The target was an AsnC family transcriptional regulator from Halorhabdus, possibly a single domain of it.

Target sequence: MDLDDIDRALVAALLEDGRASTQALAAGVGISPTAVERRIEALEDAGVIEGYAASVDYDALGYDVTAVVRVRTGTGPELVIETLGEYPWARSVYEVTGEDDVVLVGRFRDTDDMHENVAKLLTESAVRSVTVDVVLDTVRACEPISVDTSAE

Starting nanobody, numbered sequentially along the chain: QVQLQESGGGLVQAGGSLRLSCAASGRTDSIYTMGWFRQAPGKEREFVATVRWPDDSIVYADFVKGRFTLSRDNAKNMVYLQMNSLKPEDTAVYYCGASFVNVFTTNADYIPYWGQGTQVTVSS

The predicted pose of the binder on its target:
Amino acid sequence: MDLDDIDRALVAALLEDGRASTQALAAGVGISPTAVERRIEALEDAGVIEGYAASVDYDALGYDVTAVVRVRTGTGPELVIETLGEYPWARSVYEVTGEDDVVLVGRFRDTDDMHENVAKLLTESAVRSVTVDVVLDTVRACEPISVDTSAE
Amino acid sequence: QVQLQESGGGLVQAGGSLRLSCAASGRTDSIYTMGWFRQAPGKEREFVATVRWPDDSIVYADFVKGRFTLSRDNAKNMVYLQMNSLKPEDTAVYYCGASFVNVFTTNADYIPYWGQGTQVTVSS
């Protein structure tokens, strides 16, 4: 799907406010509300917009510990990557270059919860070793990047 | 998954020396940090010294003031604490700790594996 300037402006507006009304979006880009609805539906159908989700303060939900979990595998990550992706504490799972094979970003209630879950990860036969970096402060996470509103 | 065994504690006169040893077994390939904490009766467990496995960097608590030296033997998965110029204030149970957490920290909360402890008593 090729995006025009109006499509890019709609995406940019939704990145700033995912709850923006059709009418507010229409006023912002200078088209009818009906045209906005059609364009958003097309963006969703094409997979340009993958979905909508709340951004939440996990500390307020009782998840006080964030950690970067680095995994080295014995046989490469292919055998274990699906298992790693199923952990409910893992917000992100990446296969990476470098000395480690997989990097996870996890949210835990406390350090005991973190220790228990990392210990479970160490029971996986494909896992050779694990290193954990506890996040001391989150400066920026999961924020939208600036999107170019001009088509090429 | 990691087991730790301390040894080398005992009774010593003030000004004397002791050498503590800690042997790690089990999933030792997951140890990133290893070191010593101590706990006097009625007090919280306090940091003494730790070493990080990849770069051998060592951190000491301020009260050590060069009296204690942490060293390790990678081939044997051993960490040693040479304690010199001992004072009665050093009387405590000394615990070996090990972690997969990348931590220089004085924070015992990041240490999932502990030994049973070895008593050090320094008489005046």

Nothing was measured: all structures and effects on binding are computed predictions.

## Variant 1

D29->H/D109->Y was predicted to be strongly deleterious. Binder D29, in CDR1, had only grazed target R128 and S129, and D109, in CDR3, had grazed target T111 and H115. Both substitutions traded a small acid for a ring. The variant could not be placed reliably, which such light contacts did not explain, and the starting nanobody remained the working design.

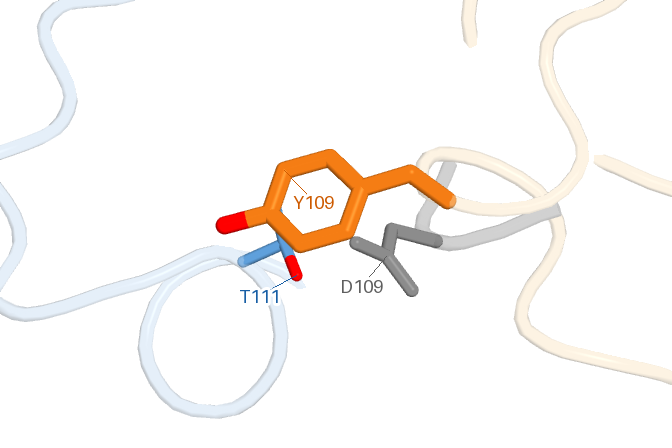
D109->Y beside target T111, with the old side chain gray, the new one orange and target residues blue. In every panel, a dashed line is a polar contact in that particular model; the text follows the consensus of the predictions, so the two can differ.

## Variant 2

R27->S/N102->L was expected to reduce affinity sharply. Binder R27, in CDR1, had hydrogen-bonded to the backbone of target L122, V127 and R128. N102, in CDR3, had paired backbones with target V132 and hydrogen-bonded to D133. Serine lacks arginine's reach and leucine has no polar group, so two anchors may have weakened together. No dependable pose emerged, and the pair was dropped.

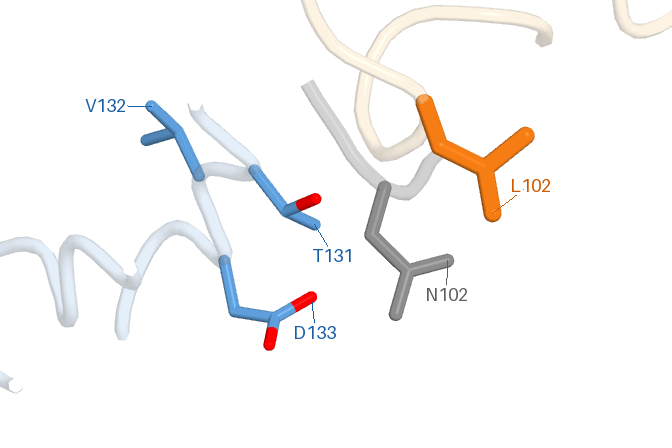
N102->L with target T131, V132 and D133.

## Variant 3

F100->M/D109->N was predicted to destabilize the complex greatly and was set aside. Binder F100, in CDR3, had rested against target H115, V118, L122 and V132, where a helix meets a strand, while pairing backbones with V132. Flexible methionine may fill that space less well than a flat ring. However, position 109 also lost its charge, and the variant's placement was too uncertain to assign a cause.

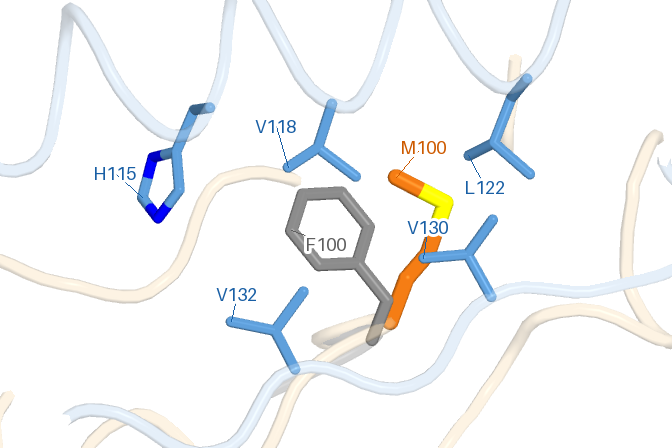
F100->M laid onto the earlier design's pose, with target H115, V118, L122, V130 and V132.

## Variant 4

With T105->V/T106->S/Y110->F, the modelled interface deteriorated. Neither CDR3 threonine had held a lasting contact with the target, whereas binder Y110 had lain against target T111 and V134. Phenylalanine kept the ring and removed only the hydroxyl. The new contacts could not be established, leaving the cause open, and the working design stayed the same.

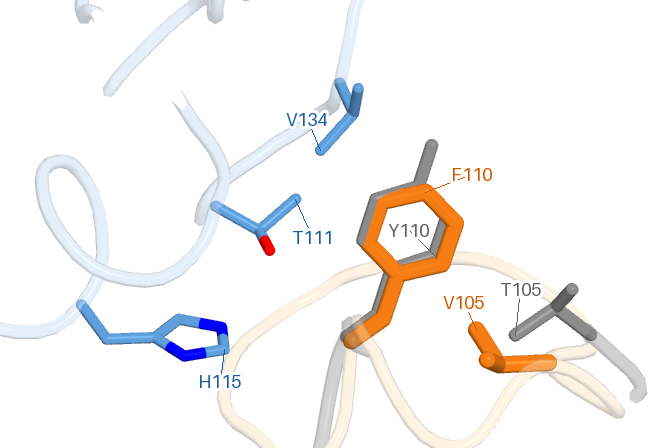
Y110->F and T105->V with target T111, H115 and V134.

## Variant 5

A large loss of affinity was expected from S30->R/V101->Y/P112->I. Binder S30, in CDR1, had brushed target L122 and V130. In CDR3, V101 had leaned on target V132, and P112 on target H115. Two compact side chains became much larger and proline's backbone constraint disappeared, so crowding or a changed loop shape was plausible. The variant had no trustworthy pose and was discarded.

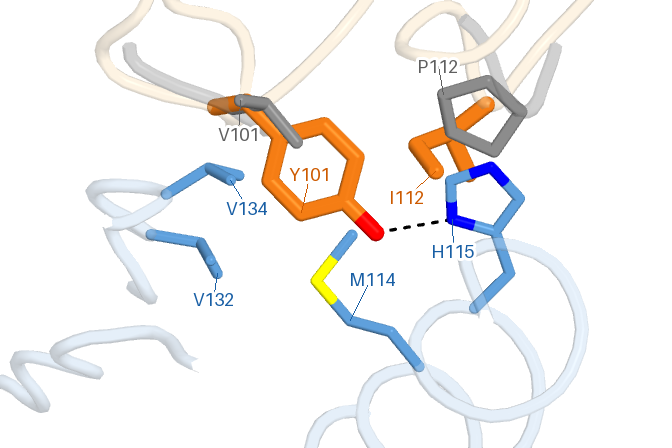
V101->Y and P112->I with target M114, H115, V132 and V134.

## Variant 6

S30->F/F100->G/Y110->A was predicted to be highly deleterious. It stripped away the binder rings that had covered target H115, V118, L122 and V132 (F100) and target T111 and V134 (Y110). That probably removed much of the hydrophobic contact, with no sign that a new ring at 30 made up for it. The binding mode was unresolved, and nothing was kept.

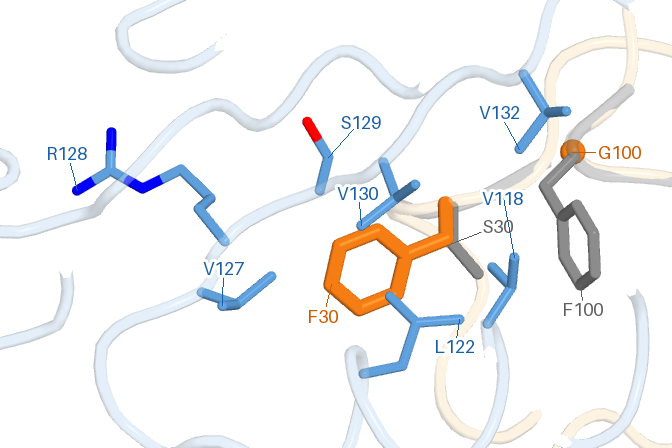
F100->G and S30->F laid onto the earlier design's pose, with target V118, L122, V127, R128, S129, V130 and V132.

## Variant 7

The modelled interface deteriorated severely with F100->Y/N102->I. Tyrosine preserved the binder's ring at 100, but isoleucine's side chain could not reproduce the hydrogen bond from N102 to target D133. A nonpolar group beside that carboxylate may have been costly, though the complex was too poorly defined to tell. The starting nanobody remained the working design.

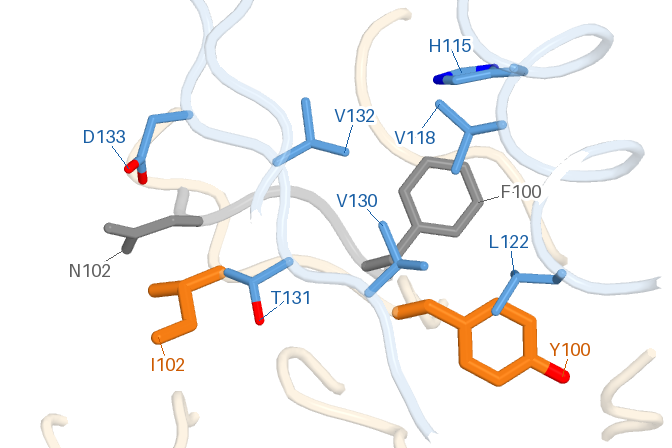
F100->Y and N102->I laid onto the earlier design's pose, with target H115, V118, L122, V130, T131, V132 and D133.

## Variant 8

T33->S/F100->Y/D109->S was expected to enhance affinity greatly. Binder Y100 added a hydrogen bond to target H115 while still packing against H115, V118 and V132 and pairing backbones with V132. It gave up target L122, which binder Q1 now touched. Where D109 had only skimmed the target helix, S109 settled against T111 and hydrogen-bonded through its backbone to T111 and H115. Position 33, in CDR1, had no persistent target contact before or after.

Tyrosine's hydroxyl plausibly suited the polar histidine, and a small neutral serine may have let the loop approach the helix, though neither effect was isolated. F100->Y had also been in variant 7, so its companion substitutions evidently mattered. This became the working design.

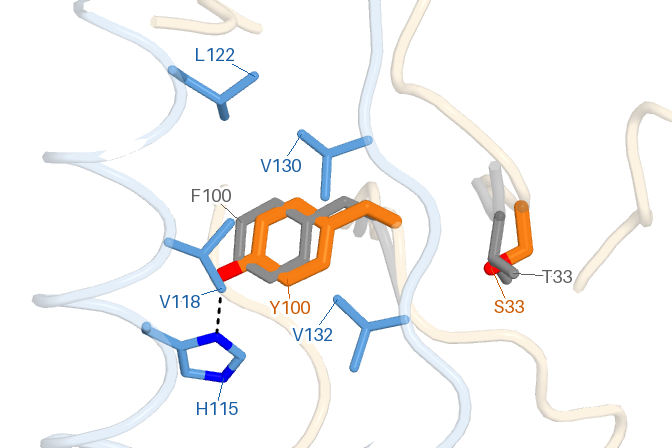
F100->Y and T33->S with target H115, V118, L122, V130 and V132.

## Variant 9

Y32->N/F104->V was predicted to stabilize the complex. In CDR1, binder Y32 had packed against target T131, and N32 hydrogen-bonded to it instead, an amide being a natural partner for threonine. Binder N102 gained packing against T131, perhaps using space the ring had vacated, and binder R27 against target L122. Position 104, in CDR3, made no sustained target contact with either side chain. Both substitutions were carried forward.

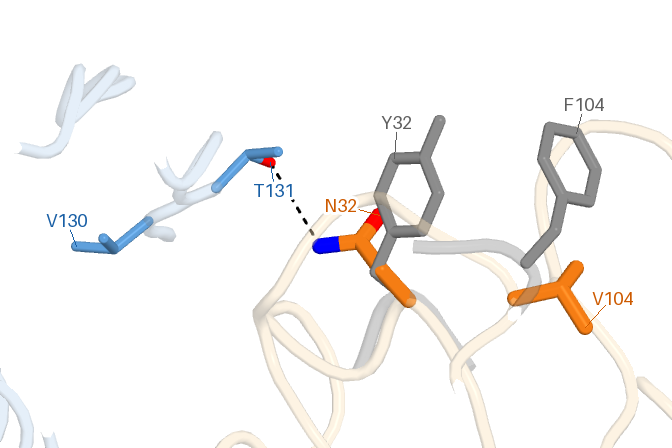
Y32->N and F104->V with target V130 and T131.

## Variant 10

T105->V/N107->D was predicted to be beneficial, and both substitutions joined the working design. Neither CDR3 position engaged the target steadily before or after, so the contacts did not explain the gain. An effect on loop shape or overall charge was possible. T105->V had also appeared in variant 4, so the loss there need not have come from it.

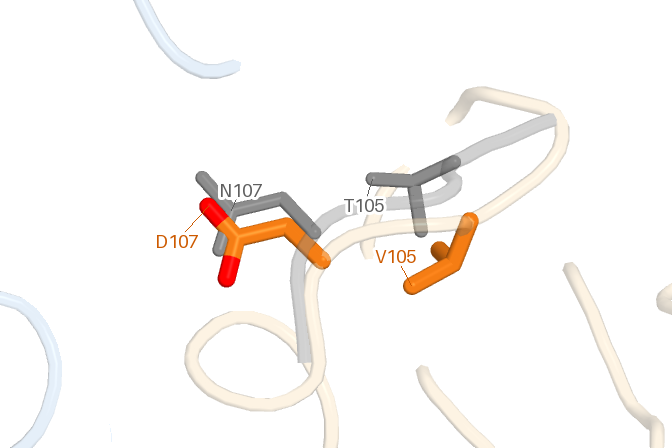
T105->V and N107->D, with no target residue close enough to be drawn.

## Variant 11

S30->R/S109->L was predicted to destabilize the complex severely. By now binder S30 hydrogen-bonded to the backbone of target V130, whereas R30 bonded to the backbone of target L122 and packed against that residue. Binder R27 lost its bonds to target L122 and V127, suggesting that the two arginines competed, and binder V101 lost contact with target V132. L109 retained serine's contacts with target T111 and H115, so the visible damage pointed more toward position 30. Both serines stayed.

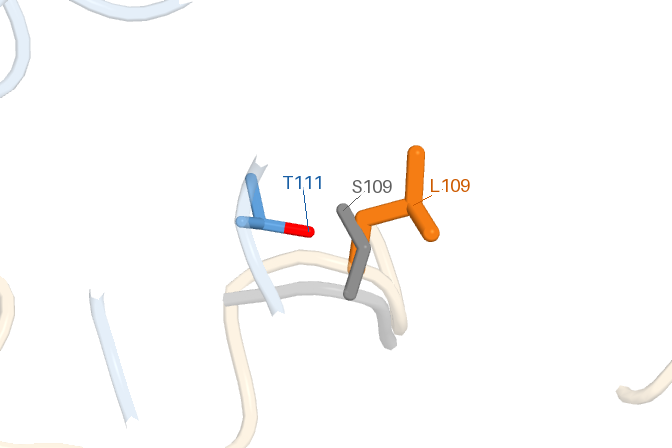
S109->L with target T111.

## Variant 12

Y100->M/S109->E was expected to reduce affinity substantially. Binder M100 kept the backbone pairing with target V132 and touched V118 and L122, but lost the hydrogen bond to H115 and the packing against H115 and V132. E109 still lay against target T111, hydrogen-bonded to it and held the backbone bond to H115. Losing the ring seemed the likelier cause, although the added charge could have contributed. The working design was unchanged.

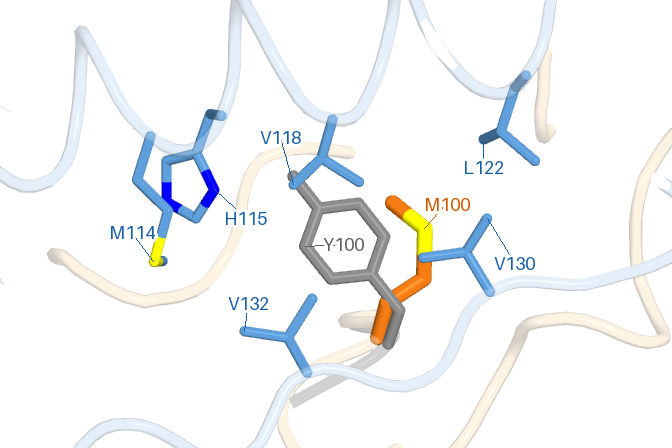
Y100->M with target M114, H115, V118, L122, V130 and V132.

## Variant 13

With Y100->F/Y110->F, the modelled interface deteriorated markedly. Both binder rings kept their packing partners, but F100 could not hydrogen-bond to target H115. Binder V101 also lost its packing against target V132, and S109 against target T111. Removing just two hydroxyls thus appeared to loosen the loop. The H115 bond was the clearest loss, yet Y110->F had featured in variant 4 too and may have shared responsibility. Both tyrosines were retained.

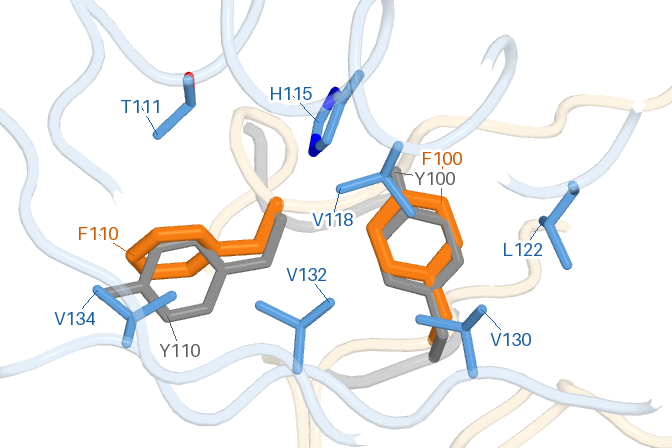
Y100->F and Y110->F with target T111, H115, V118, L122, V130, V132 and V134.

## Variant 14

Y100->V/N102->V/S109->K was predicted to be very deleterious and was not adopted. The valines removed the binder's ring against target H115, V118 and V132, and its amide beside target T131 and D133. Lysine put a long, charged side chain where serine had sat against target T111. Any of these could have disrupted CDR3, and no credible pose was available to distinguish them.

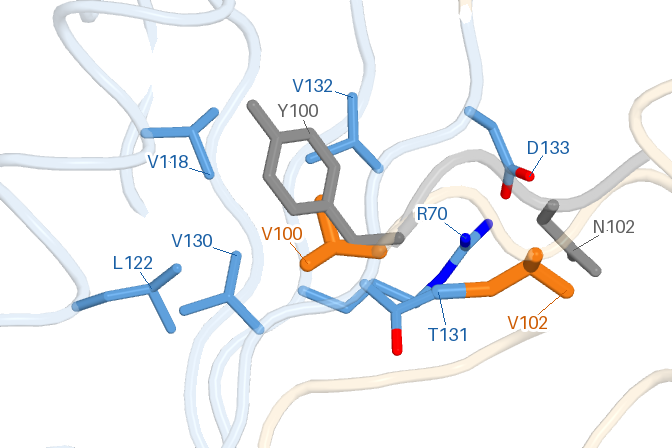
Y100->V and N102->V with target R70, V118, L122, V130, T131, V132 and D133.

## Variant 15

A steep fall in affinity was expected for S30->K/V101->L/N102->T. Binder S30 had bonded to the backbone of target V130, V101 had nestled against target V132 and V134, and N102 had bonded to target D133. Lysine and leucine may have been too long for their places along this strand, and threonine, though polar, too short to replace asparagine. The variant's position on the target remained uncertain, and it was dropped.

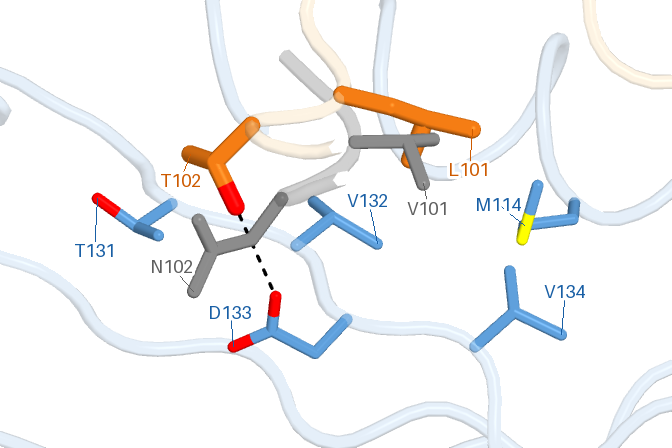
N102->T and V101->L with target M114, T131, V132, D133 and V134.

## The final design

The best design was variant 10, carrying Y32->N/T33->S/F100->Y/F104->V/T105->V/N107->D/D109->S. It was expected to have much higher affinity than the starting nanobody, and its interface was modelled with confidence.

Final sequence: QVQLQESGGGLVQAGGSLRLSCAASGRTDSINSMGWFRQAPGKEREFVATVRWPDDSIVYADFVKGRFTLSRDNAKNMVYLQMNSLKPEDTAVYYCGASYVNVVVTDASYIPYWGQGTQVTVSS

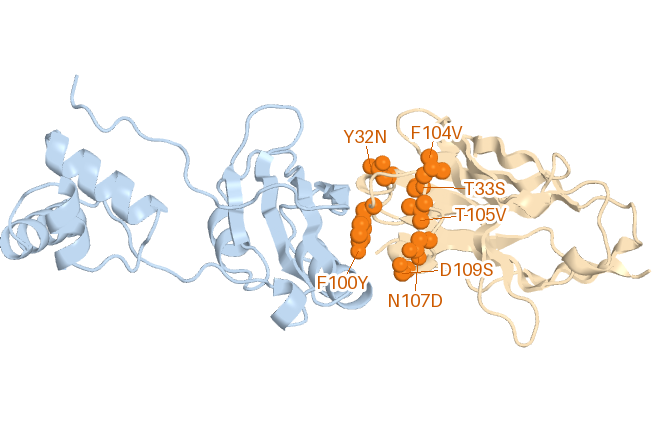
The whole final complex, with the target pale blue, the binder pale orange and side chains that differ from the start as orange spheres.

## What the target wants from a binder

The predictions favored a CDR3 that pairs backbones with target V132 through positions 100 and 102 while also gripping the neighboring helix. At binder position 100 they favored tyrosine, which covers target H115, V118 and V132 and hydrogen-bonds to H115. Next to it, they favored a compact valine at 101 against target V132 and V134, and asparagine at 102 for target D133. Along the helix, the preferred binder residues were a small neutral serine at 109, its backbone bonded to target T111 and H115, tyrosine at 110 against T111 and V134, and proline at 112 against H115.

In CDR1, the predictions favored arginine at 27 to reach the backbone of target L122, V127 and R128, and serine at 30 for the backbone of V130. Asparagine at 32 accompanied a gain, although its bond to target T131 was not among the final design's main contacts.

The predictions disfavored variants with bulky residues at 30, 101 or 109, a non-aromatic residue at 100, any tested replacement of N102, or removal of both tyrosine hydroxyls at 100 and 110. Every variant combined substitutions, so these preferences are inferences from patterns across them.